Engineer: A helix glutamine sits amid the antibody loops at this site on 1,4-dihydroxy-2-naphthoyl-CoA hydrolase. The target is: MQWKRQFTLEQLNAQSQGCMVEHLGIRYTRLTDDHLEAVMPVDSRTRQPLGLLHGGASVVLAESLGSVAGYLCTEGDQTVVGMEINANHLRAVSEGEVRGVCRALHVGRRNQVWQIDIFDSRNRLCCTSRLTTAVIAP

The starting Fv, numbered sequentially along each chain, is: VH: QVQLVQSGAEVKKPGASVKVSCKAFGYTFTNYIIHWVRQAPGQGLEWVGWINGLVDDTNYAQKFQGRVTMTRDTSISTAYMELSRLRSDDTAVYYCARQMYFPRRFSIWGQGTMVTVSS VL: DIQMTQSPSSVSASVGDRVTIACRASESVGTLVNWYQQRPGKAPQLLIYAANLLQSGVPSRFSGSGSGTDFTLTINSLQPEDFATYYCQQLGVQTSTFGGGTKLEIK

Co-folded model of the target and the binder:
Amino acid sequence: MQWKRQFTLEQLNAQSQGCMVEHLGIRYTRLTDDHLEAVMPVDSRTRQPLGLLHGGASVVLAESLGSVAGYLCTEGDQTVVGMEINANHLRAVSEGEVRGVCRALHVGRRNQVWQIDIFDSRNRLCCTSRLTTAVIAP
Amino acid sequence: QVQLVQSGAEVKKPGASVKVSCKAFGYTFTNYIIHWVRQAPGQGLEWVGWINGLVDDTNYAQKFQGRVTMTRDTSISTAYMELSRLRSDDTAVYYCARQMYFPRRFSIWGQGTMVTVSS
Amino acid sequence: DIQMTQSPSSVSASVGDRVTIACRASESVGTLVNWYQQRPGKAPQLLIYAANLLQSGVPSRFSGSGSGTDFTLTINSLQPEDFATYYCQQLGVQTSTFGGGTKLEIK
């Protein structure tokens, strides 16, 4: 797997303005040669009615990470669209911030599969997710 | 290959309406937003608004609110912009442009449609 | 509404020169600024997006910079085909605004 686009974190985060990613407080924090990271607060924007991090909010974090990572592996006017996401919610989180780590399982010409693991503030795995994306021709 | 093709030039009288079409070729129309941008003779580019290709969602510049209606027909991959109660200062070339979802940019433009409003 | 102020409104330069065009936003737009070239009688064409990323097929003599409110487009080693008008654009989720344009005339 190799990133084909040169983005800074500032450029990635600017693209989130005015949408759900910004509304939930998701911020991309690290881009390395082989993975992408983001954080999301656990607060009234992301909590479910019983005061725990909403499993759906974790899926939004995972989808966002995988879609951006997938795009970074395309070139020209190609883009990606999500086809399927699944997640296992393994640990409740009630406060603080979670950190998502996204890395490739498969990067093909037409399809990609991304692994996204989400950790609580004590670095414990709280959600593990796979996103399948399709590469869309310009 | 990938292109936007607009309807032909129009000559209208003040008070009339005009409807410009923008047909998409070579890509999946419903995956993208179409913007409309106009340019009066000798002037700069002016954003008019956008329409989502999949859902019936639009947003218009404040200046055009109440006079512009953007629609689409997904079965023929076509976007439309209708401008009503035309005035002479609506004389312009009207462009459609496809917005890429990420990063947001206008990657493809139509060829433009000249609309002339004169008595 | 966000206003985009472009300067200069026109510039005259020779082939081989370096030209810089400025664009200022009325409030911070992060890096959500694109640049377009429009040749006479033609539709605009994308040059730069996300402040400094070069669109596919655009010559490397074009570059962009800036963040927040102040942005520039630079053309190194000006060529005869660069005679055109250049526009900056802020492009948000809901709305967009273009600068007033800069007409580049080649001596």
């Amino acid at each position: 797997m190799q990133w084909k686009r040169q983005f800074t974190l500032e450029q990635l985060n600017a693209q989130s303005q005015g949408c759900m990613v910004e509304h939930l407080g998701i911020r991309y924090t690290r881009l390395t040669d082989d993975h992408l990271e983001a954080v999301m607060p656990v607060d009234s924007r992301t909590r479910q009615p019983l005061g725990l991090l909403h499993g759906g909010a974790s899926v939004v974090l995972a989808e966002s990470l995988g879609s951006v990572a997938g795009y970074l592996c395309t070139e020209g006017d190609q883009t990606v669209v999500g086809m399927e996401i699944n997640a296992n919610h393994l640990r409740a989180v009630s406060e603080g911030e979670v950190r998502g780590v996204c890395r490739a399982l498969h990067v093909g010409r037409r399809n990609q599969v991304w692994q996204i693991d989400i950790f609580d503030s004590r670095n414990r795995l709280c959600c593990t997710s796979r996103l399948t994306t399709a590469v869309i021709a310009p | 290959q990938v292109q936007l093709v607009q309807s032909g030039a129009e000559v209208k009288k003040p008070g009339a309406s005009v409807k410009v079409s923008c047909k998409a070729f070579g890509y999946t129309f419903t995956n993208y937003i179409i913007h409309w941008v106009r340019q009066a003779p000798g002037q700069g580019l002016e954003w008019v608004g956008w329409i989502n290709g999949l859902v019936d969602d639009t947003n218009y510049a404040q200046k055009f609110q109440g006079r512009v209606t953007m629609t689409r027909d997904t079965s023929i991959s076509t976007a439309y912009m209708e401008l009503s109660r035309l005035r002479s200062d609506d004389t312009a070339v009207y462009y459609c442009a496809r917005q890429m979802y990420f990063p947001r940019r206008f990657s493809i433009w139509g060829q433009g449609t000249m609309v002339t409003v004169s008595s | 509404d966000i206003q985009m102020t472009q300067s200069p409104s026109s510039v005259s330069a020779s082939v081989g020169d370096r030209v810089t065009i400025a664009c200022r936003a009325s409030e911070s737009v992060g890096t959500l600024v694109n640049w377009y070239q429009q040749r006479p009688g033609k539709a605009p064409q994308l040059l730069i997006y996300a402040a400094n990323l070069l669109q596919s097929g655009v010559p490397s003599r074009f570059s962009g910079s800036g963040s927040g409110t102040d942005f520039t487009l630079t053309i190194n080693s000006l060529q005869p085909e660069d005679f055109a008008t250049y526009y900056c654009q802020q492009l948000g989720v809901q709305t967009s605004t273009f600068g007033g344009g800069t007409k580049l005339e080649i001596k």

Analyst: That glutamine is target Gln15. Every structure and outcome here is computed, and none comes from an experiment.

Engineer: Is the effect of heavy-chain R104S with light-chain L53D on affinity positive, negative, or null?

Analyst: Strongly negative, as predicted. Heavy-chain Arg104 in CDR-H3 hydrogen-bonds to target Gln15, and light-chain Leu53 in CDR-L2 rests against target Phe7. The variant cannot be placed reliably. A charge beside that ring is plausibly costly, but either swap could be responsible.

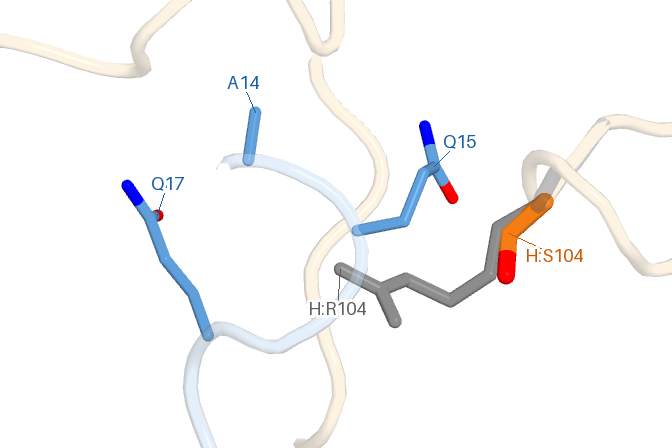
Heavy-chain R104S, overlaid on the earlier pose near target Gln15 and Gln17, with the old side chain gray, the new orange and the target blue. In every panel, a dashed line is a polar contact in that particular model; a bond that most other predictions lack is treated as absent in the text.

Engineer: Rate heavy-chain R105Y: helps, hurts, or neutral?

Analyst: It helps predicted binding greatly, and this design becomes the incumbent. The CDR-H3 position trades a salt bridge with target Asp77 for a hydrogen bond. Heavy-chain Arg104 gains a bond to target Gln17's backbone and light-chain Tyr49 meets target Phe7, though light-chain Leu32 leaves Gln17. Tyrosine may seat the surrounding loops better.

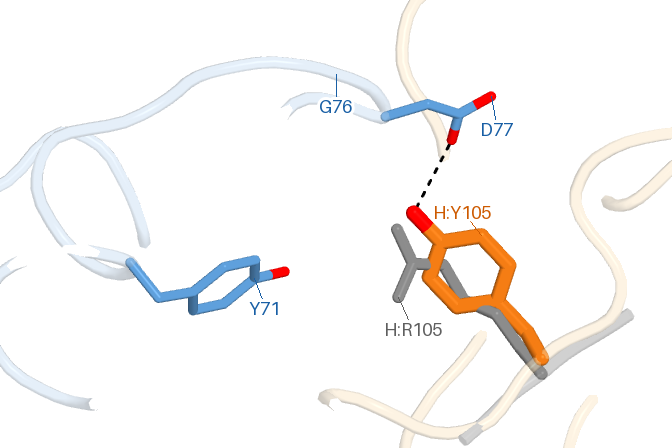
Heavy-chain R105Y beside target Tyr71, Gly76 and Asp77.

Engineer: For heavy-chain F102R with light-chain A50P, which way does binding move?

Analyst: Sharply downward in the prediction, with no dependable pose. Heavy-chain Phe102 lies against target Gln15, Val68 and Tyr71, while light-chain Ala50's backbone bonds to target Gln11. Arginine may suit that largely nonpolar patch poorly, and proline may distort CDR-L2.

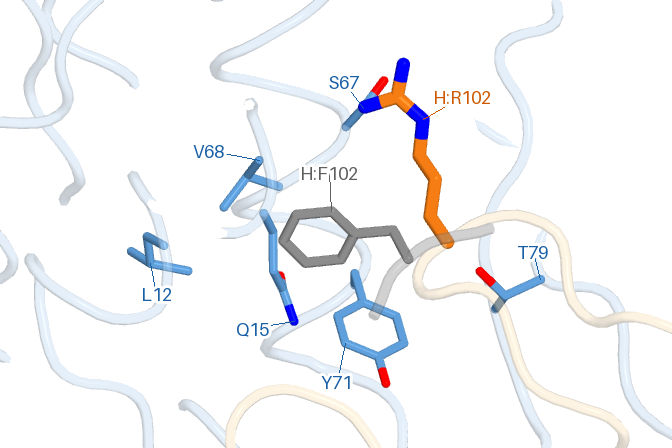
Heavy-chain F102R among target Leu12, Gln15, Val68 and Tyr71.

Engineer: Does light-chain L53I make the binder less sticky?

Analyst: Yes, it is predicted to be less sticky. Both isomers touch target Phe7 and Gln11, so the contacts don't explain the drop.

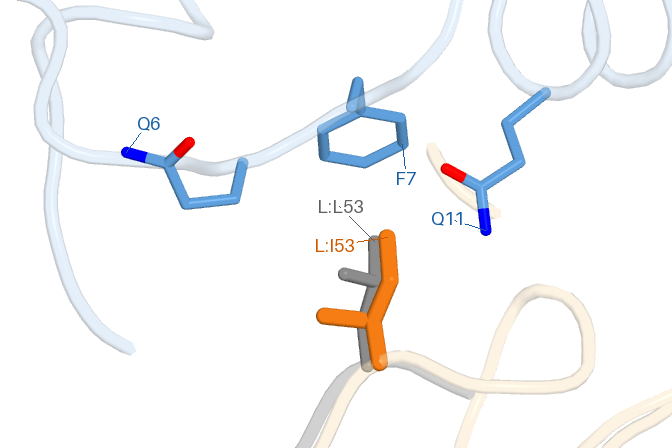
Light-chain L53I beside target Phe7 and Gln11.

Engineer: Should I prioritize light-chain L32V/Y49W?

Analyst: No, expected binding falls steeply. Light-chain Leu32 in CDR-L1 covers target Ala14 and Gln15, and framework Tyr49 meets target Phe7. The variant's placement is uncertain; valine may be too short, or tryptophan too bulky.

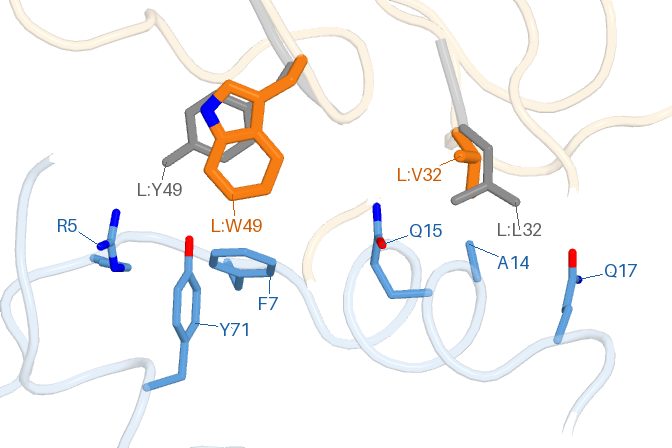
Light-chain L32V/Y49W near target Phe7, Ala14 and Gln15.

Engineer: What is the effect of light-chain L53T on affinity?

Analyst: The predicted effect is strongly negative. Leucine lies against target Phe7 and Gln11, whereas threonine yields no trustworthy pose. Both threonine and isoleucine branch near the backbone, suggesting that leucine's shape matters, with polarity perhaps a further cost.

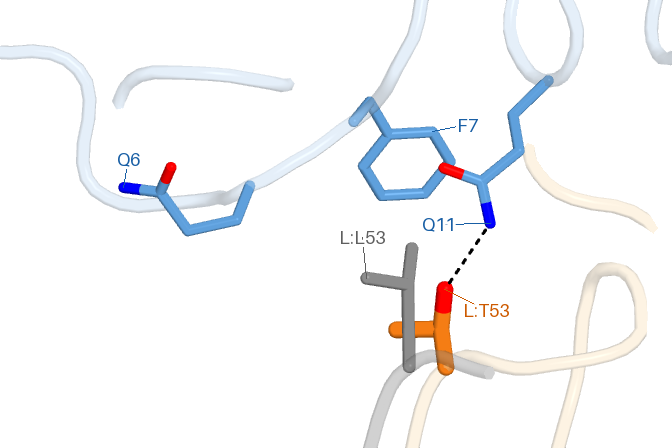
Light-chain L53T beside target Phe7 and Gln11.

Engineer: Does heavy-chain Y105R with light-chain S56N help, hurt, or neither?

Analyst: It hurts modelled binding badly. Arginine regains the salt bridge to target Asp77 but sits near the like-charged target Arg5, and contacts elsewhere with target Phe7, Gln17 and Val68 are lost. Light-chain Asn56 presses on target Gly76, which serine only grazes. The earlier single swap points to arginine as the likelier cause.

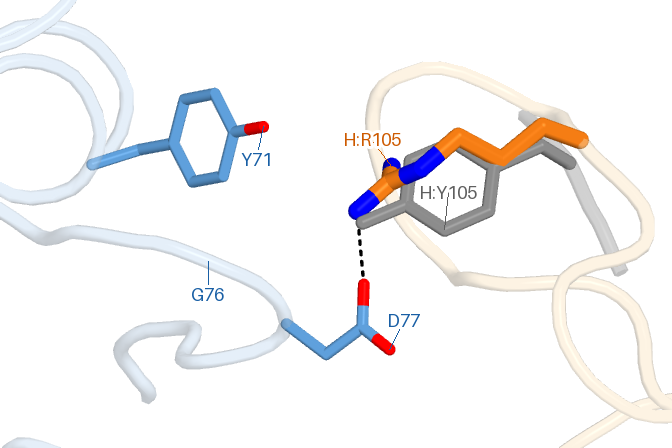
Heavy-chain Y105R beside target Tyr71, Gly76 and Asp77.

Engineer: For light-chain Q55R/S56T, indicate the direction of any change.

Analyst: Upward: predicted binding improves, and both CDR-L2 swaps join the incumbent. Position 55 turns its hydrogen bond with target Asp77 into a salt bridge, and position 56 goes from brushing target Gly76 to hydrogen-bonding with its backbone. Either could tighten the hold on this acidic loop.

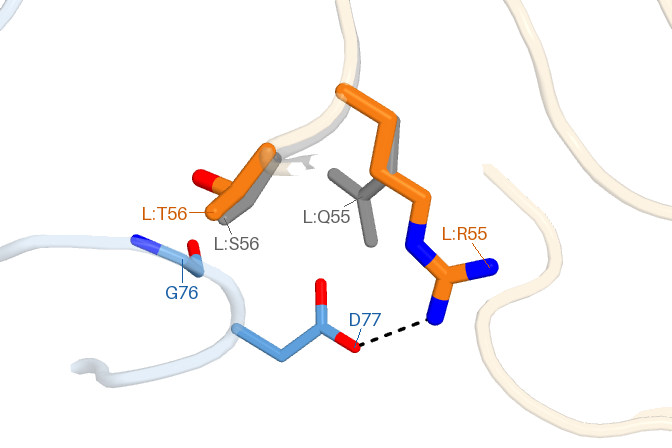
Light-chain Q55R/S56T beside target Gly76 and Asp77.

Engineer: With light-chain L32I, does the binder become less sticky?

Analyst: Yes, far less, by prediction. Isoleucine still touches target Ala14 and Gln15, but heavy-chain Arg104 loses its bond to target Gln17's backbone. Early branching, shared with the valine tried here, may unsettle the neighbouring loop.

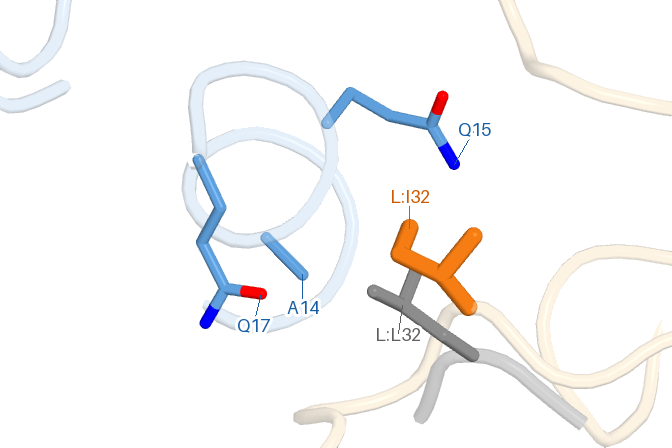
Light-chain L32I beside target Ala14, Gln15 and Gln17.

Engineer: Does heavy-chain F102Y/Y105F deserve priority?

Analyst: No, computed binding falls. Heavy-chain Tyr102 keeps target Gln15 and Tyr71 and adds a backbone bond to target Thr79, but gives up target Leu12 and Val68. Heavy-chain Phe105, lacking the hydroxyl, merely skims target Asp77. Either the lost packing or the lost hydrogen bond could matter.

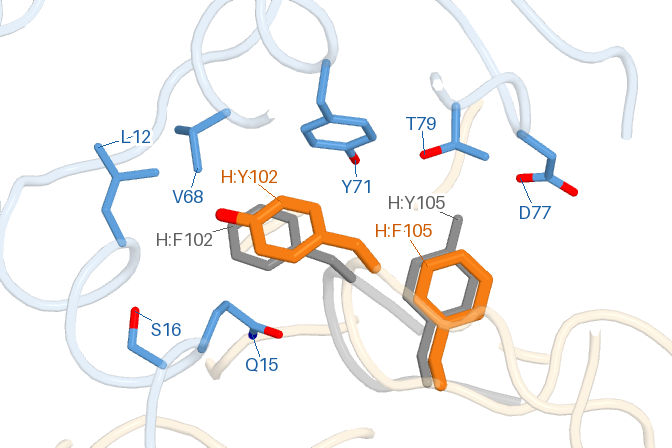
Heavy-chain F102Y/Y105F near target Leu12, Val68, Asp77 and Thr79.

Engineer: Is heavy-chain Y101S/R104K positive, negative, or null for affinity?

Analyst: Positive in the prediction, making this design the incumbent. Neither residue at heavy-chain 101 touches the target steadily. Heavy-chain Lys104 keeps the bond from its own backbone to target Gln15, and bonds to Gln15's backbone where arginine reaches Gln17's. Lysine may fit this helix end better, but neither swap is tested alone.

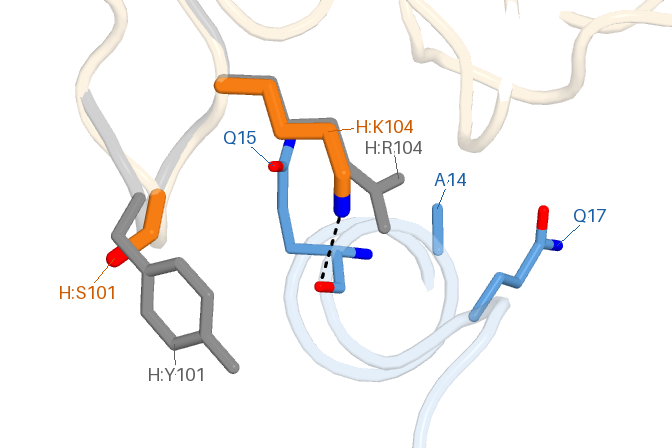
Heavy-chain Y101S/R104K with target Ala14, Gln15 and Gln17.

Engineer: How do you rate heavy-chain F102L/Y105H?

Analyst: It hurts predicted binding severely, and no reliable complex emerges. Leucine may underfill the ring's place among target Leu12, Gln15, Val68 and Tyr71, and histidine may fall short of tyrosine's bond to target Asp77.

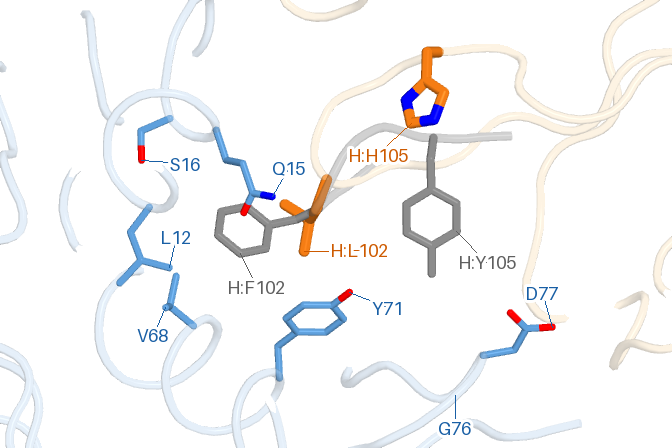
Heavy-chain F102L/Y105H near target Leu12, Val68, Tyr71 and Asp77.

Engineer: Which direction does binding take with heavy-chain P103W?

Analyst: Steeply downward, as modelled. Like proline, tryptophan touches target Phe7, Gln15 and Tyr71. However, heavy-chain Phe102 loses target Leu12 and Gln15, and the backbone of heavy-chain Lys104 releases Gln15. Compact, rigid proline probably holds its CDR-H3 neighbours in position.

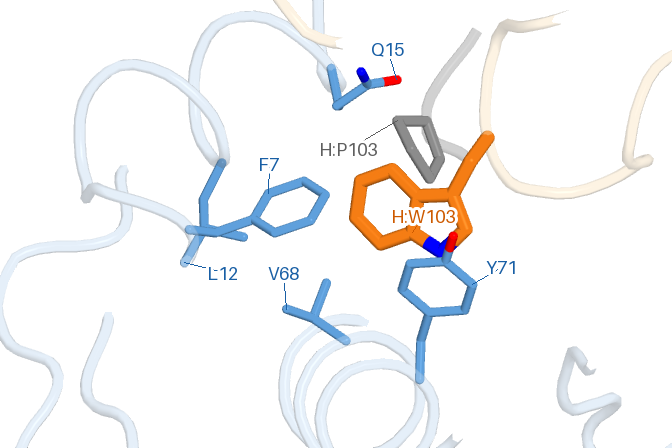
Heavy-chain P103W among target Phe7, Gln15 and Tyr71.

Engineer: Is the binder less sticky with heavy-chain R98P/M100G?

Analyst: Yes, it is expected to be. Heavy-chain Arg98 bonds to target Pro138's backbone and heavy-chain Met100 leans on target Asp77; neither replacement keeps a steady contact. Heavy-chain Phe102 also trades target Leu12 and Val68 for Phe7, suggesting that the pair reshapes CDR-H3.

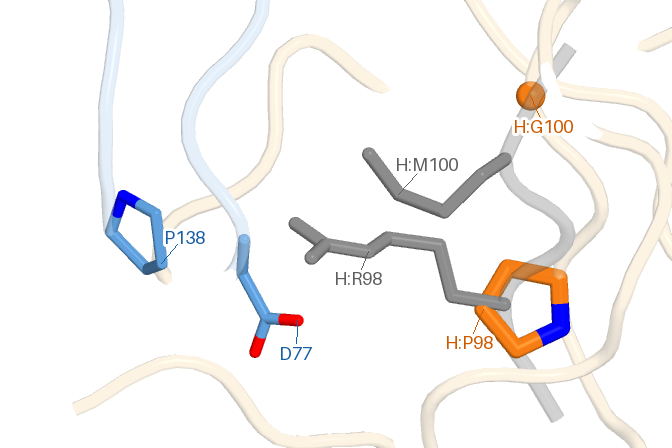
Heavy-chain R98P/M100G with target Asp77 and Pro138.

Engineer: Which design ranks highest overall?

Analyst: The one with heavy-chain Y101S/R104K/R105Y and light-chain Q55R/S56T. It is predicted to bind far better than the start, with a confidently modelled interface: VH: QVQLVQSGAEVKKPGASVKVSCKAFGYTFTNYIIHWVRQAPGQGLEWVGWINGLVDDTNYAQKFQGRVTMTRDTSISTAYMELSRLRSDDTAVYYCARQMSFPKYFSIWGQGTMVTVSS VL: DIQMTQSPSSVSASVGDRVTIACRASESVGTLVNWYQQRPGKAPQLLIYAANLLRTGVPSRFSGSGSGTDFTLTINSLQPEDFATYYCQQLGVQTSTFGGGTKLEIK

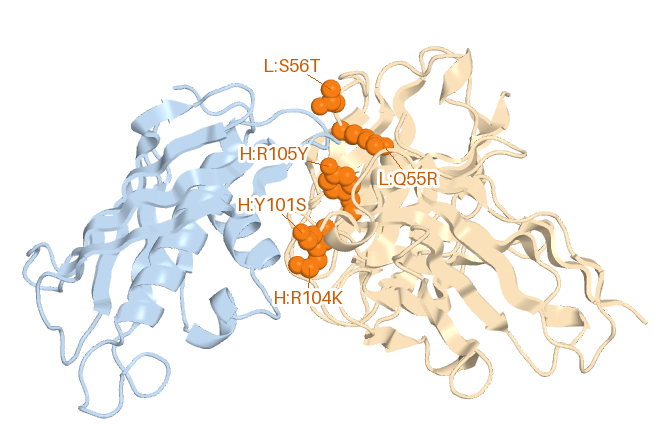
The final complex, with the target pale blue, the binder pale orange and side chains that differ from the start as orange spheres.

Engineer: What does this target want from a binder?

Analyst: Around target Gln15 and its nonpolar neighbours, the predictions favor heavy-chain Phe102 for its ring, Pro103 for its compact shape, and hydrogen-bonding Lys104, paired with Ser101. They favor leucines at light-chain 32 and 53, against the target's helix and Phe7, with light-chain Tyr49 and Ala50 retained. At target Gly76 and Asp77, they prefer hydroxyls from heavy-chain Tyr105 and light-chain Thr56, with positive charge from light-chain Arg55.

They argue against arginine at heavy-chain 105, bulk at heavy-chain 103, replacing heavy-chain Arg98 and Met100 together with proline and glycine, and early-branching or polar substitutes for either light-chain leucine.